A glutamate, set on a helix that also bears arginines, marked the site examined here on a bacterial HicA family toxin from a type II toxin-antitoxin system. The binder was an antibody Fv. All structures and outcomes below came from a structural model and, though plausible, remain unverified predictions.

Target sequence: MPLKPLHFREVIRKLEAAGFEEISQKGSHVKFGKSTDEGTLTAIVPRYREITIGTLGSILRQAGISVEEFNAL

Starting Fv: VH: QVQLVQSGAEVKKPGASVKVSCKASGYIFKLYRIHWVRQAPGQGLEWMGYIFPYRGNTKYNEKFKGKATMTSDTSASTAYMELSSLRSDDTAVYYCARDDYLTWALDYWGQGTTVTVSS VL: DIVMTQSPSTLSASVGDRVTITCKASQSVDIDVAWYQQKPGKAPKLLISDASNLASGVPSRFSGSGSGTEFTLTISSLQPDDFATYFCQQNGITPFTFGQGTKLEIK

In silico complex, binder last:
Amino acid sequence: MPLKPLHFREVIRKLEAAGFEEISQKGSHVKFGKSTDEGTLTAIVPRYREITIGTLGSILRQAGISVEEFNAL
Amino acid sequence: QVQLVQSGAEVKKPGASVKVSCKASGYIFKLYRIHWVRQAPGQGLEWMGYIFPYRGNTKYNEKFKGKATMTSDTSASTAYMELSSLRSDDTAVYYCARDDYLTWALDYWGQGTTVTVSS
Amino acid sequence: DIVMTQSPSTLSASVGDRVTITCKASQSVDIDVAWYQQKPGKAPKLLISDASNLASGVPSRFSGSGSGTEFTLTISSLQPDDFATYFCQQNGITPFTFGQGTKLEIK
């Protein structure tokens, strides 16, 4: 399935389901982190009611999550 | 129907600990965050934090870090909150509540657990 | 922390009245506001999510509006079951915070 725009709350829920935890907040952005064997992954989520496909793609690349894995969460 | 049932009232002395339980039914427990909210006598509501049972991750209100510990047991569909080193100003009603993951509103609440700390 | 300030703190009204409770946020919370009703000895009950979305099973005489920093809860025709304490909550930015409450009393 392709990516589609999502509310930031749904993006956060999926990141938390993937083992990410909130680290910090800066203005309208929330930083998430997950420790792995190869180091710490981080991703930054803007508090937008609609996160565009482009922004969502960037978040998934930062988090190391495939589109297929993300859509399954 | 969604239901959250909390453990019974507790009376404790200063310095003790208490663990409140919150048993969920009527939905898939691990998919929804459980929040804890306290209400001191005659006071308003205060958000303490949440646990997401899916992987057990937590977010605490900084005010309650070190005081509260939130855990869950997915096999029992139960969330827990432990309060340590109790003081008289920890006397309150403690609620668990489920959030609606699309709006984060607290759509179902437990009945509350009264914790009384007195010497 | 975002402070949510409700007004009035206490409101006296009669059955059939239209009442309005306001809630101000110390900074913008977009529409990330919920409203709850609480009766003595009972848990709060969700009324409104996302500033204006009526929760399931809540009578249509309840409505919410607002965005940014100012929010209102309106009861169009007050019923005996509506005498309670009402709380707003912002749930956009942690720590989530509640207003201090508005007690609605029978006149």

The prefixes H: and L: mark the binder's heavy and light chains, and unprefixed residues belong to the target. Numbering is sequential along each chain. Each round was built on and compared with the best design so far, called the reference.

## Round 1: CDR-L1

L:Asp30→Thr replaced an acid with a small neutral side chain. The starting Fv could not be placed reliably on the target, so the aspartate's contacts were unknown. The substitution was expected to leave the complex about as strong as before. The placement stayed uncertain, and the aspartate was retained.

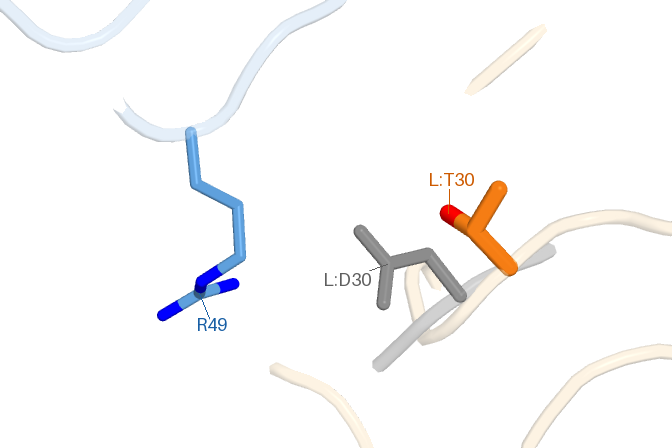
L:Asp30→Thr near Arg49, with the old side chain gray, the new one orange and the target blue. These views use one predicted model apiece and draw its polar contacts as dashes; a bond that most other predictions lack is treated as absent in the text.

## Round 2: CDR-H3, L1 and L3

H:Leu102→Gln + H:Thr103→Glu + L:Asp32→Glu + L:Ile93→Gln altered residues with no established partners, making the loops more polar overall. Incorporating them was predicted to reduce affinity, and they were dropped. No dependable binding mode emerged to show which was responsible.

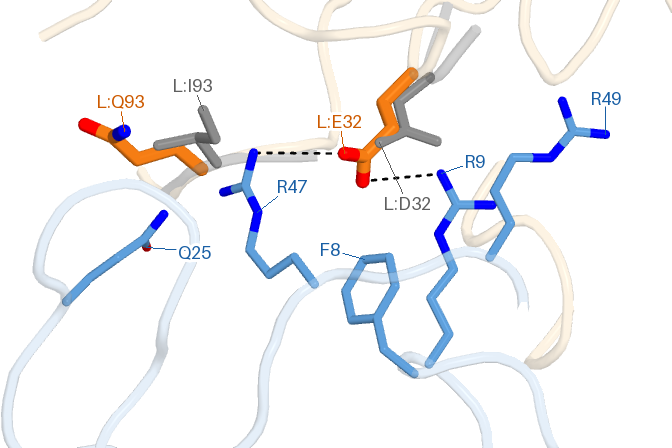
L:Asp32→Glu + L:Ile93→Gln, with target residues including Arg9, Arg47 and Arg49.

## Round 3: CDR-L3

L:Thr94→Val exchanged a hydroxyl for a methyl at a position whose contacts were also unresolved. Carrying it, the binder was modelled as binding less well than the reference. The structure was too uncertain to explain why, and threonine stayed.

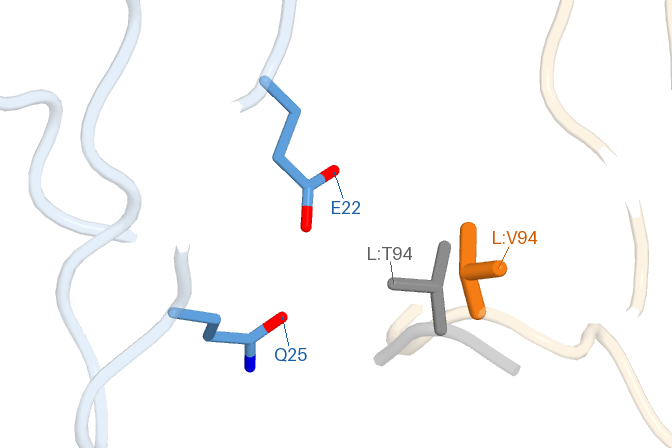
L:Thr94→Val with the target's Glu22 and Gln25.

## Round 4: CDR-H1, H3 and L2

The binder was changed by H:Arg33→Thr + H:Tyr101→Trp + H:Leu102→Ile + L:Asp50→Arg, again at residues without known contacts. What followed for predicted binding was impairment. This variant found no settled position either, and it was discarded with the loss unexplained.

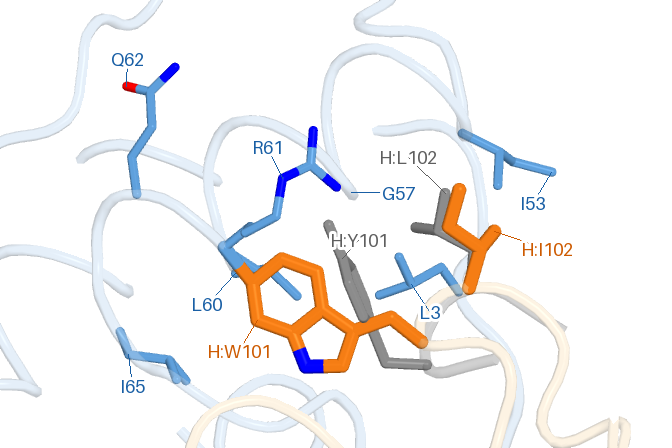
H:Tyr101→Trp + H:Leu102→Ile, with the old binder laid onto the new pose near Leu60, Arg61 and Gln62.

## Round 5: CDR-H2

H:Asn57→Phe put an aromatic ring in place of a small amide whose surroundings were undefined. It was expected to strengthen the complex, and the variant became the reference.

The Fv now had a credible placement, with H:Phe57 lying against Glu16 on the helix and Glu21 on the following strand. Glutamates have nonpolar methylene groups behind their charged tips, and a broad ring probably covered these better than asparagine could.

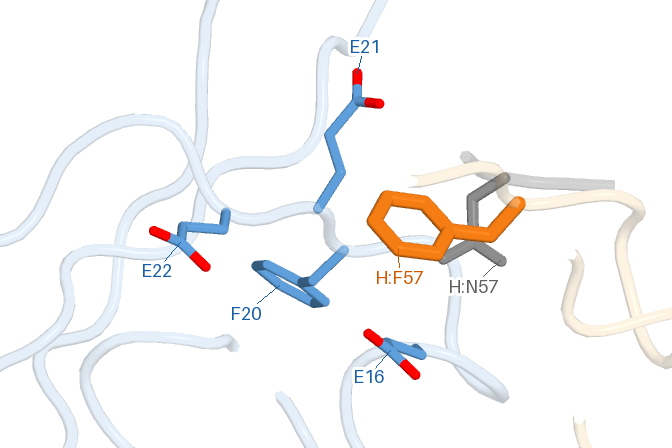
H:Asn57→Phe among Glu16, Phe20, Glu21 and Glu22.

## Round 6: CDR-H1, H2 and L3

This round combined H:Leu31→Tyr + H:Tyr32→Asp + H:Arg55→Trp + L:Thr94→Arg. Beforehand, H:Leu31 grazed Arg13, H:Tyr32 had no lasting partner, H:Arg55 rested on Ala17 and Gly19, and L:Thr94 just reached Glu22. Incorporating the set was predicted to boost affinity greatly, and all four were carried forward.

H:Tyr31 settled against Ala17, while H:Asp32 brushed Arg13. H:Trp55 covered Ala18 and Gly19 and hydrogen-bonded to the backbone of Glu16 and Ala17, and L:Arg94 formed a salt bridge with Glu22. Nearby, H:Phe57 spread onto Gly19 and Phe20, and H:Lys59 gained a hydrogen bond to the Glu22 backbone. In exchange, H:Tyr50 lost its hydrogen bond to Glu16, H:Phe52 left Arg13, and H:Tyr54 left Ala17.

Tryptophan plausibly suited the helix end, where small residues leave the backbone accessible, and arginine complemented the acidic strand. No single substitution could be credited, however.

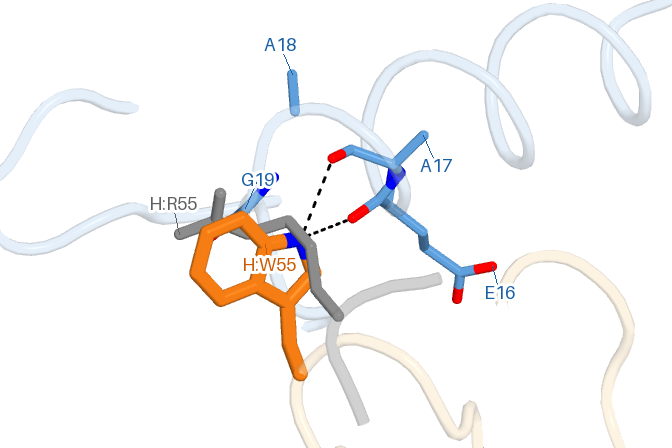
H:Arg55→Trp beside Glu16, Ala17, Ala18 and Gly19.

## Round 7: CDR-H2

H:Tyr50→Arg replaced a ring that no longer held any steady contact with the target. Carrying it, the binder showed better computed binding than the reference and took its place.

The arginine only skimmed Glu22, while H:Leu102 gained packing against His7. A positive charge may have suited this acidic patch, but with so light a contact, removing the tyrosine was an equally possible cause.

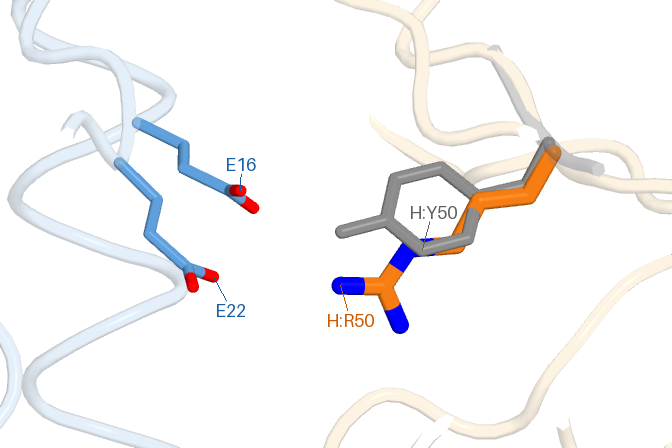
H:Tyr50→Arg with the target's Glu16 and Glu22.

## Round 8: CDR-H2

The binder was changed by H:Phe52→Ile, where the ring had lain across Glu16 and Ala17. The predicted result was enhanced binding, and this design became the reference.

Isoleucine kept only the Glu16 contact, so added contacts did not explain the gain. A smaller hydrophobic side chain perhaps fitted more easily in a loop that had acquired H:Trp55 and H:Phe57.

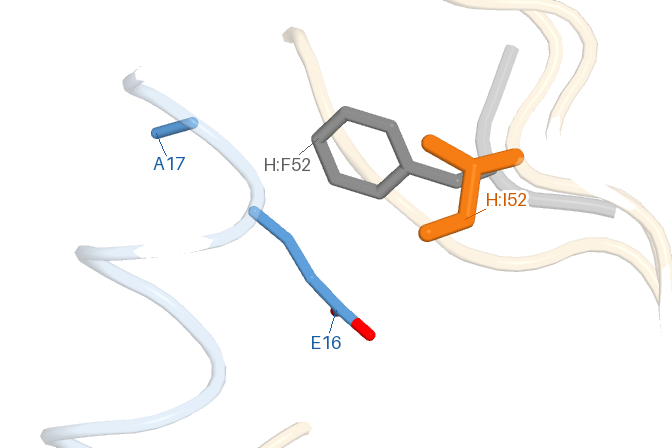
H:Phe52→Ile beside Glu16 and Ala17.

## Round 9: CDR-H1

H:Phe29→Ser removed a ring that made no consistent contact with the target. The strength of the complex was expected to stay about the same, and the reference stood.

Serine did not engage the target either. H:Lys30 came against Ala17, and H:Tyr31 against Arg13 and Leu73, suggesting that the loop shifted without net benefit.

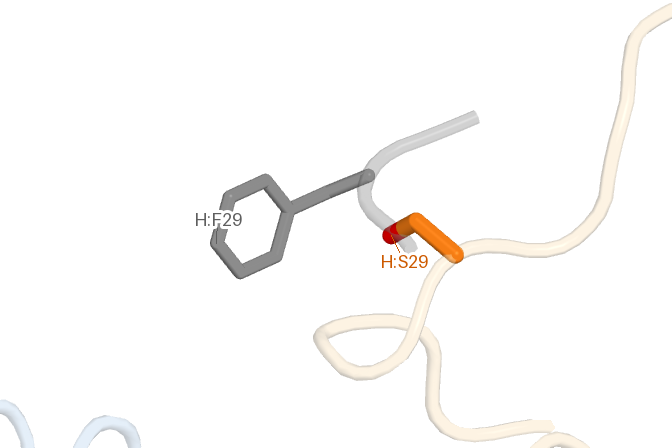
H:Phe29→Ser, with the old binder laid onto the new pose and no target residue close enough to draw.

## Round 10: CDR-H3

H:Tyr101→Asp put a short acid where a ring had leaned on Glu10 and Arg13. Incorporating it lowered modelled affinity, so tyrosine was kept.

Aspartate stayed against Arg13 and formed a salt bridge with it, but the Glu10 contact disappeared and H:Leu102 slipped off His7. The new charge pair apparently did not repay the lost aromatic surface, and Glu10 may have repelled the acid.

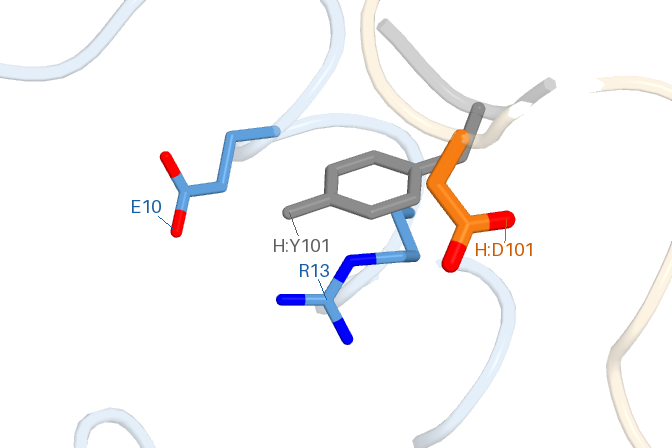
H:Tyr101→Asp with the target's Glu10 and Arg13.

## Round 11: CDR-H1

H:Arg33→Ser shortened a side chain that formed a salt bridge with Glu16. With serine there, the binder was severely impaired in predicted binding relative to the reference, and the substitution was rejected.

Serine found no stable partner, and H:Leu102 again lost His7. The likeliest cause was the missing salt bridge, since serine had neither the reach nor the charge to pair with a glutamate that the binder partly covered.

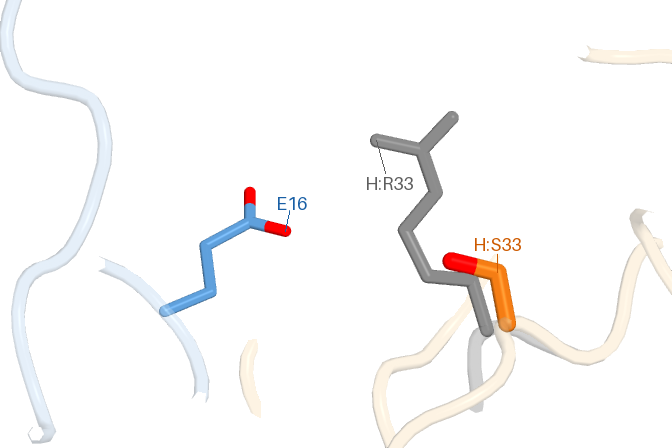
H:Arg33→Ser near the target's Glu16.

## Round 12: CDR-H2

The binder was changed by H:Lys59→Asn, at a lysine that ran along Glu22 and hydrogen-bonded to its backbone. What followed was weaker computed binding, and lysine remained.

Asparagine kept neither interaction. Although it can donate hydrogen bonds, it was probably too short to reach the strand.

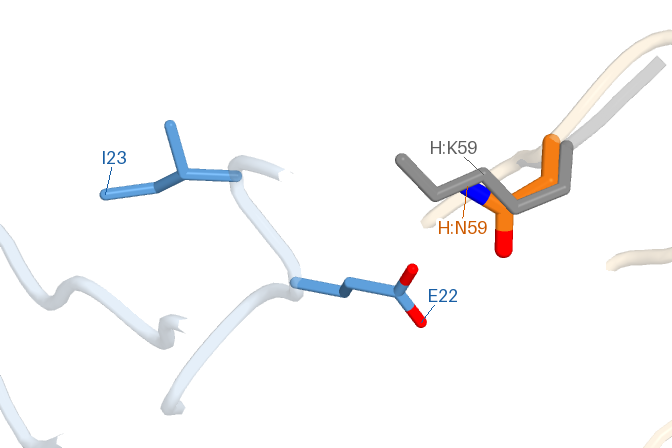
H:Lys59→Asn beside Glu22 and Ile23.

## Round 13: CDR-H2

H:Arg50→His replaced an arginine that, in this reference, only brushed Glu16. It was expected to leave the stability of the complex essentially unchanged and was not adopted.

Histidine made no persistent contact. H:Asp32 gained a salt bridge with Arg13, while H:Leu102 parted from His7. Since histidine is mostly neutral, the earlier gain here may have owed more to losing tyrosine than to adding charge.

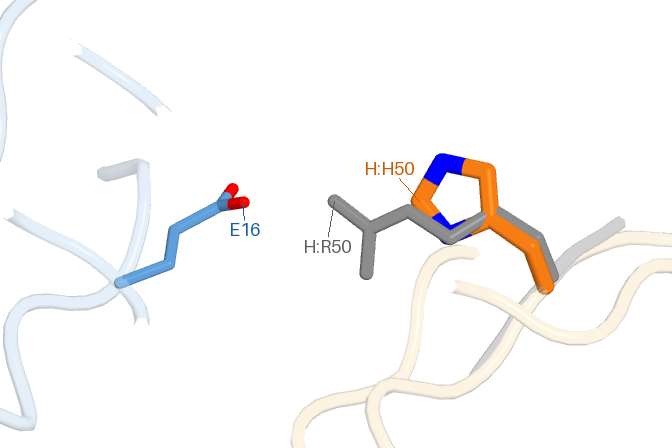
H:Arg50→His near the target's Glu16.

## Round 14: CDR-L3

L:Gly92→Ala added a methyl to a residue whose backbone hydrogen-bonded to Arg47. Incorporating it did not appreciably alter predicted affinity, and glycine stayed.

Alanine made the same bond, presumably because the interaction needed only the main chain and the methyl had room.

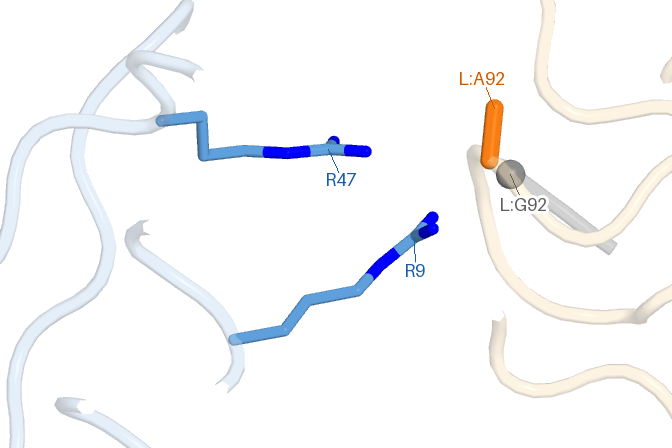
L:Gly92→Ala with the target's Arg9 and Arg47.

## Round 15: CDR-H1, H2 and H3

H:Phe29→Trp + H:Arg33→Ser + H:Phe57→Ile + H:Trp104→Met came together. H:Phe29 had no regular target partner, H:Arg33 paired with Glu16, H:Phe57 covered Gly19, Phe20 and Glu21, and H:Trp104 lay on Arg9 and Ile12. Carrying the set, the binder fell far below the reference in modelled binding, and none of it was kept.

The Fv could no longer be placed with confidence. H:Arg33→Ser had been very costly alone and may have been enough, so the effects of the others remained unknown.

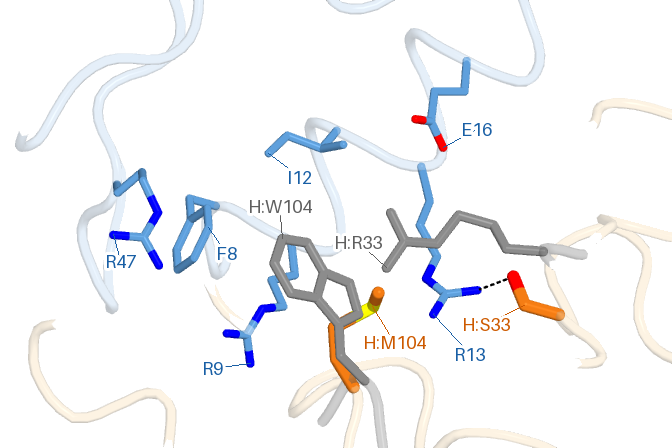
H:Trp104→Met + H:Arg33→Ser, with target residues including Arg9, Ile12 and Glu16.

## Round 16: CDR-H2

The binder was changed by H:Thr58→Lys, at a residue in marginal contact with Glu21. No clear net effect on binding was predicted, and threonine was retained.

Lysine likewise only grazed Glu21 and formed no salt bridge. Merely placing an opposite charge nearby seemed insufficient.

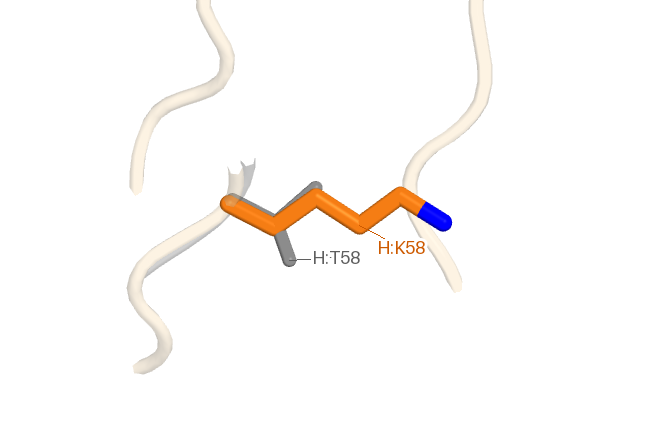
H:Thr58→Lys, with no target residue close enough to draw.

## The resulting design

The best design was the one from round 8, predicted to bind far better than the start and with a confidently modelled interface. It carried H:Leu31→Tyr + H:Tyr32→Asp + H:Tyr50→Arg + H:Phe52→Ile + H:Arg55→Trp + H:Asn57→Phe + L:Thr94→Arg.

Final Fv: VH: QVQLVQSGAEVKKPGASVKVSCKASGYIFKYDRIHWVRQAPGQGLEWMGRIIPYWGFTKYNEKFKGKATMTSDTSASTAYMELSSLRSDDTAVYYCARDDYLTWALDYWGQGTTVTVSS VL: DIVMTQSPSTLSASVGDRVTITCKASQSVDIDVAWYQQKPGKAPKLLISDASNLASGVPSRFSGSGSGTEFTLTISSLQPDDFATYFCQQNGIRPFTFGQGTKLEIK

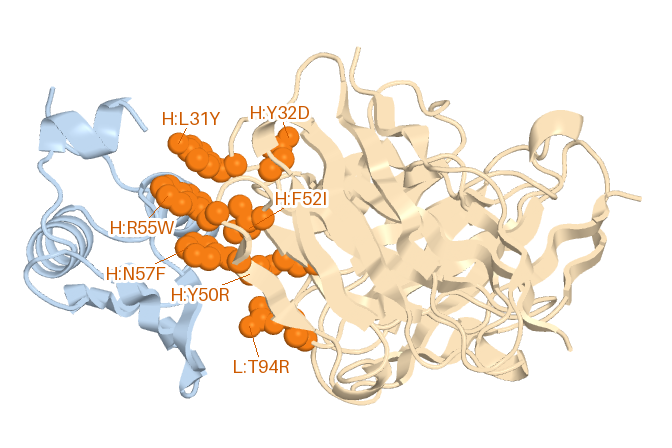
The whole final complex, with the target pale blue, the binder pale orange and side chains that differ from the start as orange spheres.

## What the predictions favored

Around Glu16, the predictions favored a salt bridge from H:Arg33 and compact hydrophobic packing from H:Ile52. Across the helix end and the turn beyond, they favored aromatic cover from H:Phe57, joined by H:Tyr31 and H:Trp55. Long, positive side chains, H:Lys59 and L:Arg94, met Glu22. Support for H:Tyr31, H:Trp55 and L:Arg94 came only from a combined change.

Toward the start of the helix, the ring of H:Tyr101 was preferred to an acid over Glu10 and Arg13. H:Trp104 covered Arg9 and Ile12, and the backbones of H:Leu102 and H:Thr103 hydrogen-bonded to Arg9. The light chain met the basic side of the site: L:Asp32 paired with Arg9 and Arg49, L:Asp30 and L:Ile31 also engaged Arg49, and the L:Gly92 backbone held Arg47. Most of these roles were read from the final model without a separate test in that pose.

The predictions argued against shortening H:Arg33 above all, and also against shortening H:Lys59 or trading the packing of H:Tyr101 for a salt bridge. The single substitutions tried at H:Phe29, H:Thr58 and L:Gly92, where side chains scarcely met the target, offered no expected gain.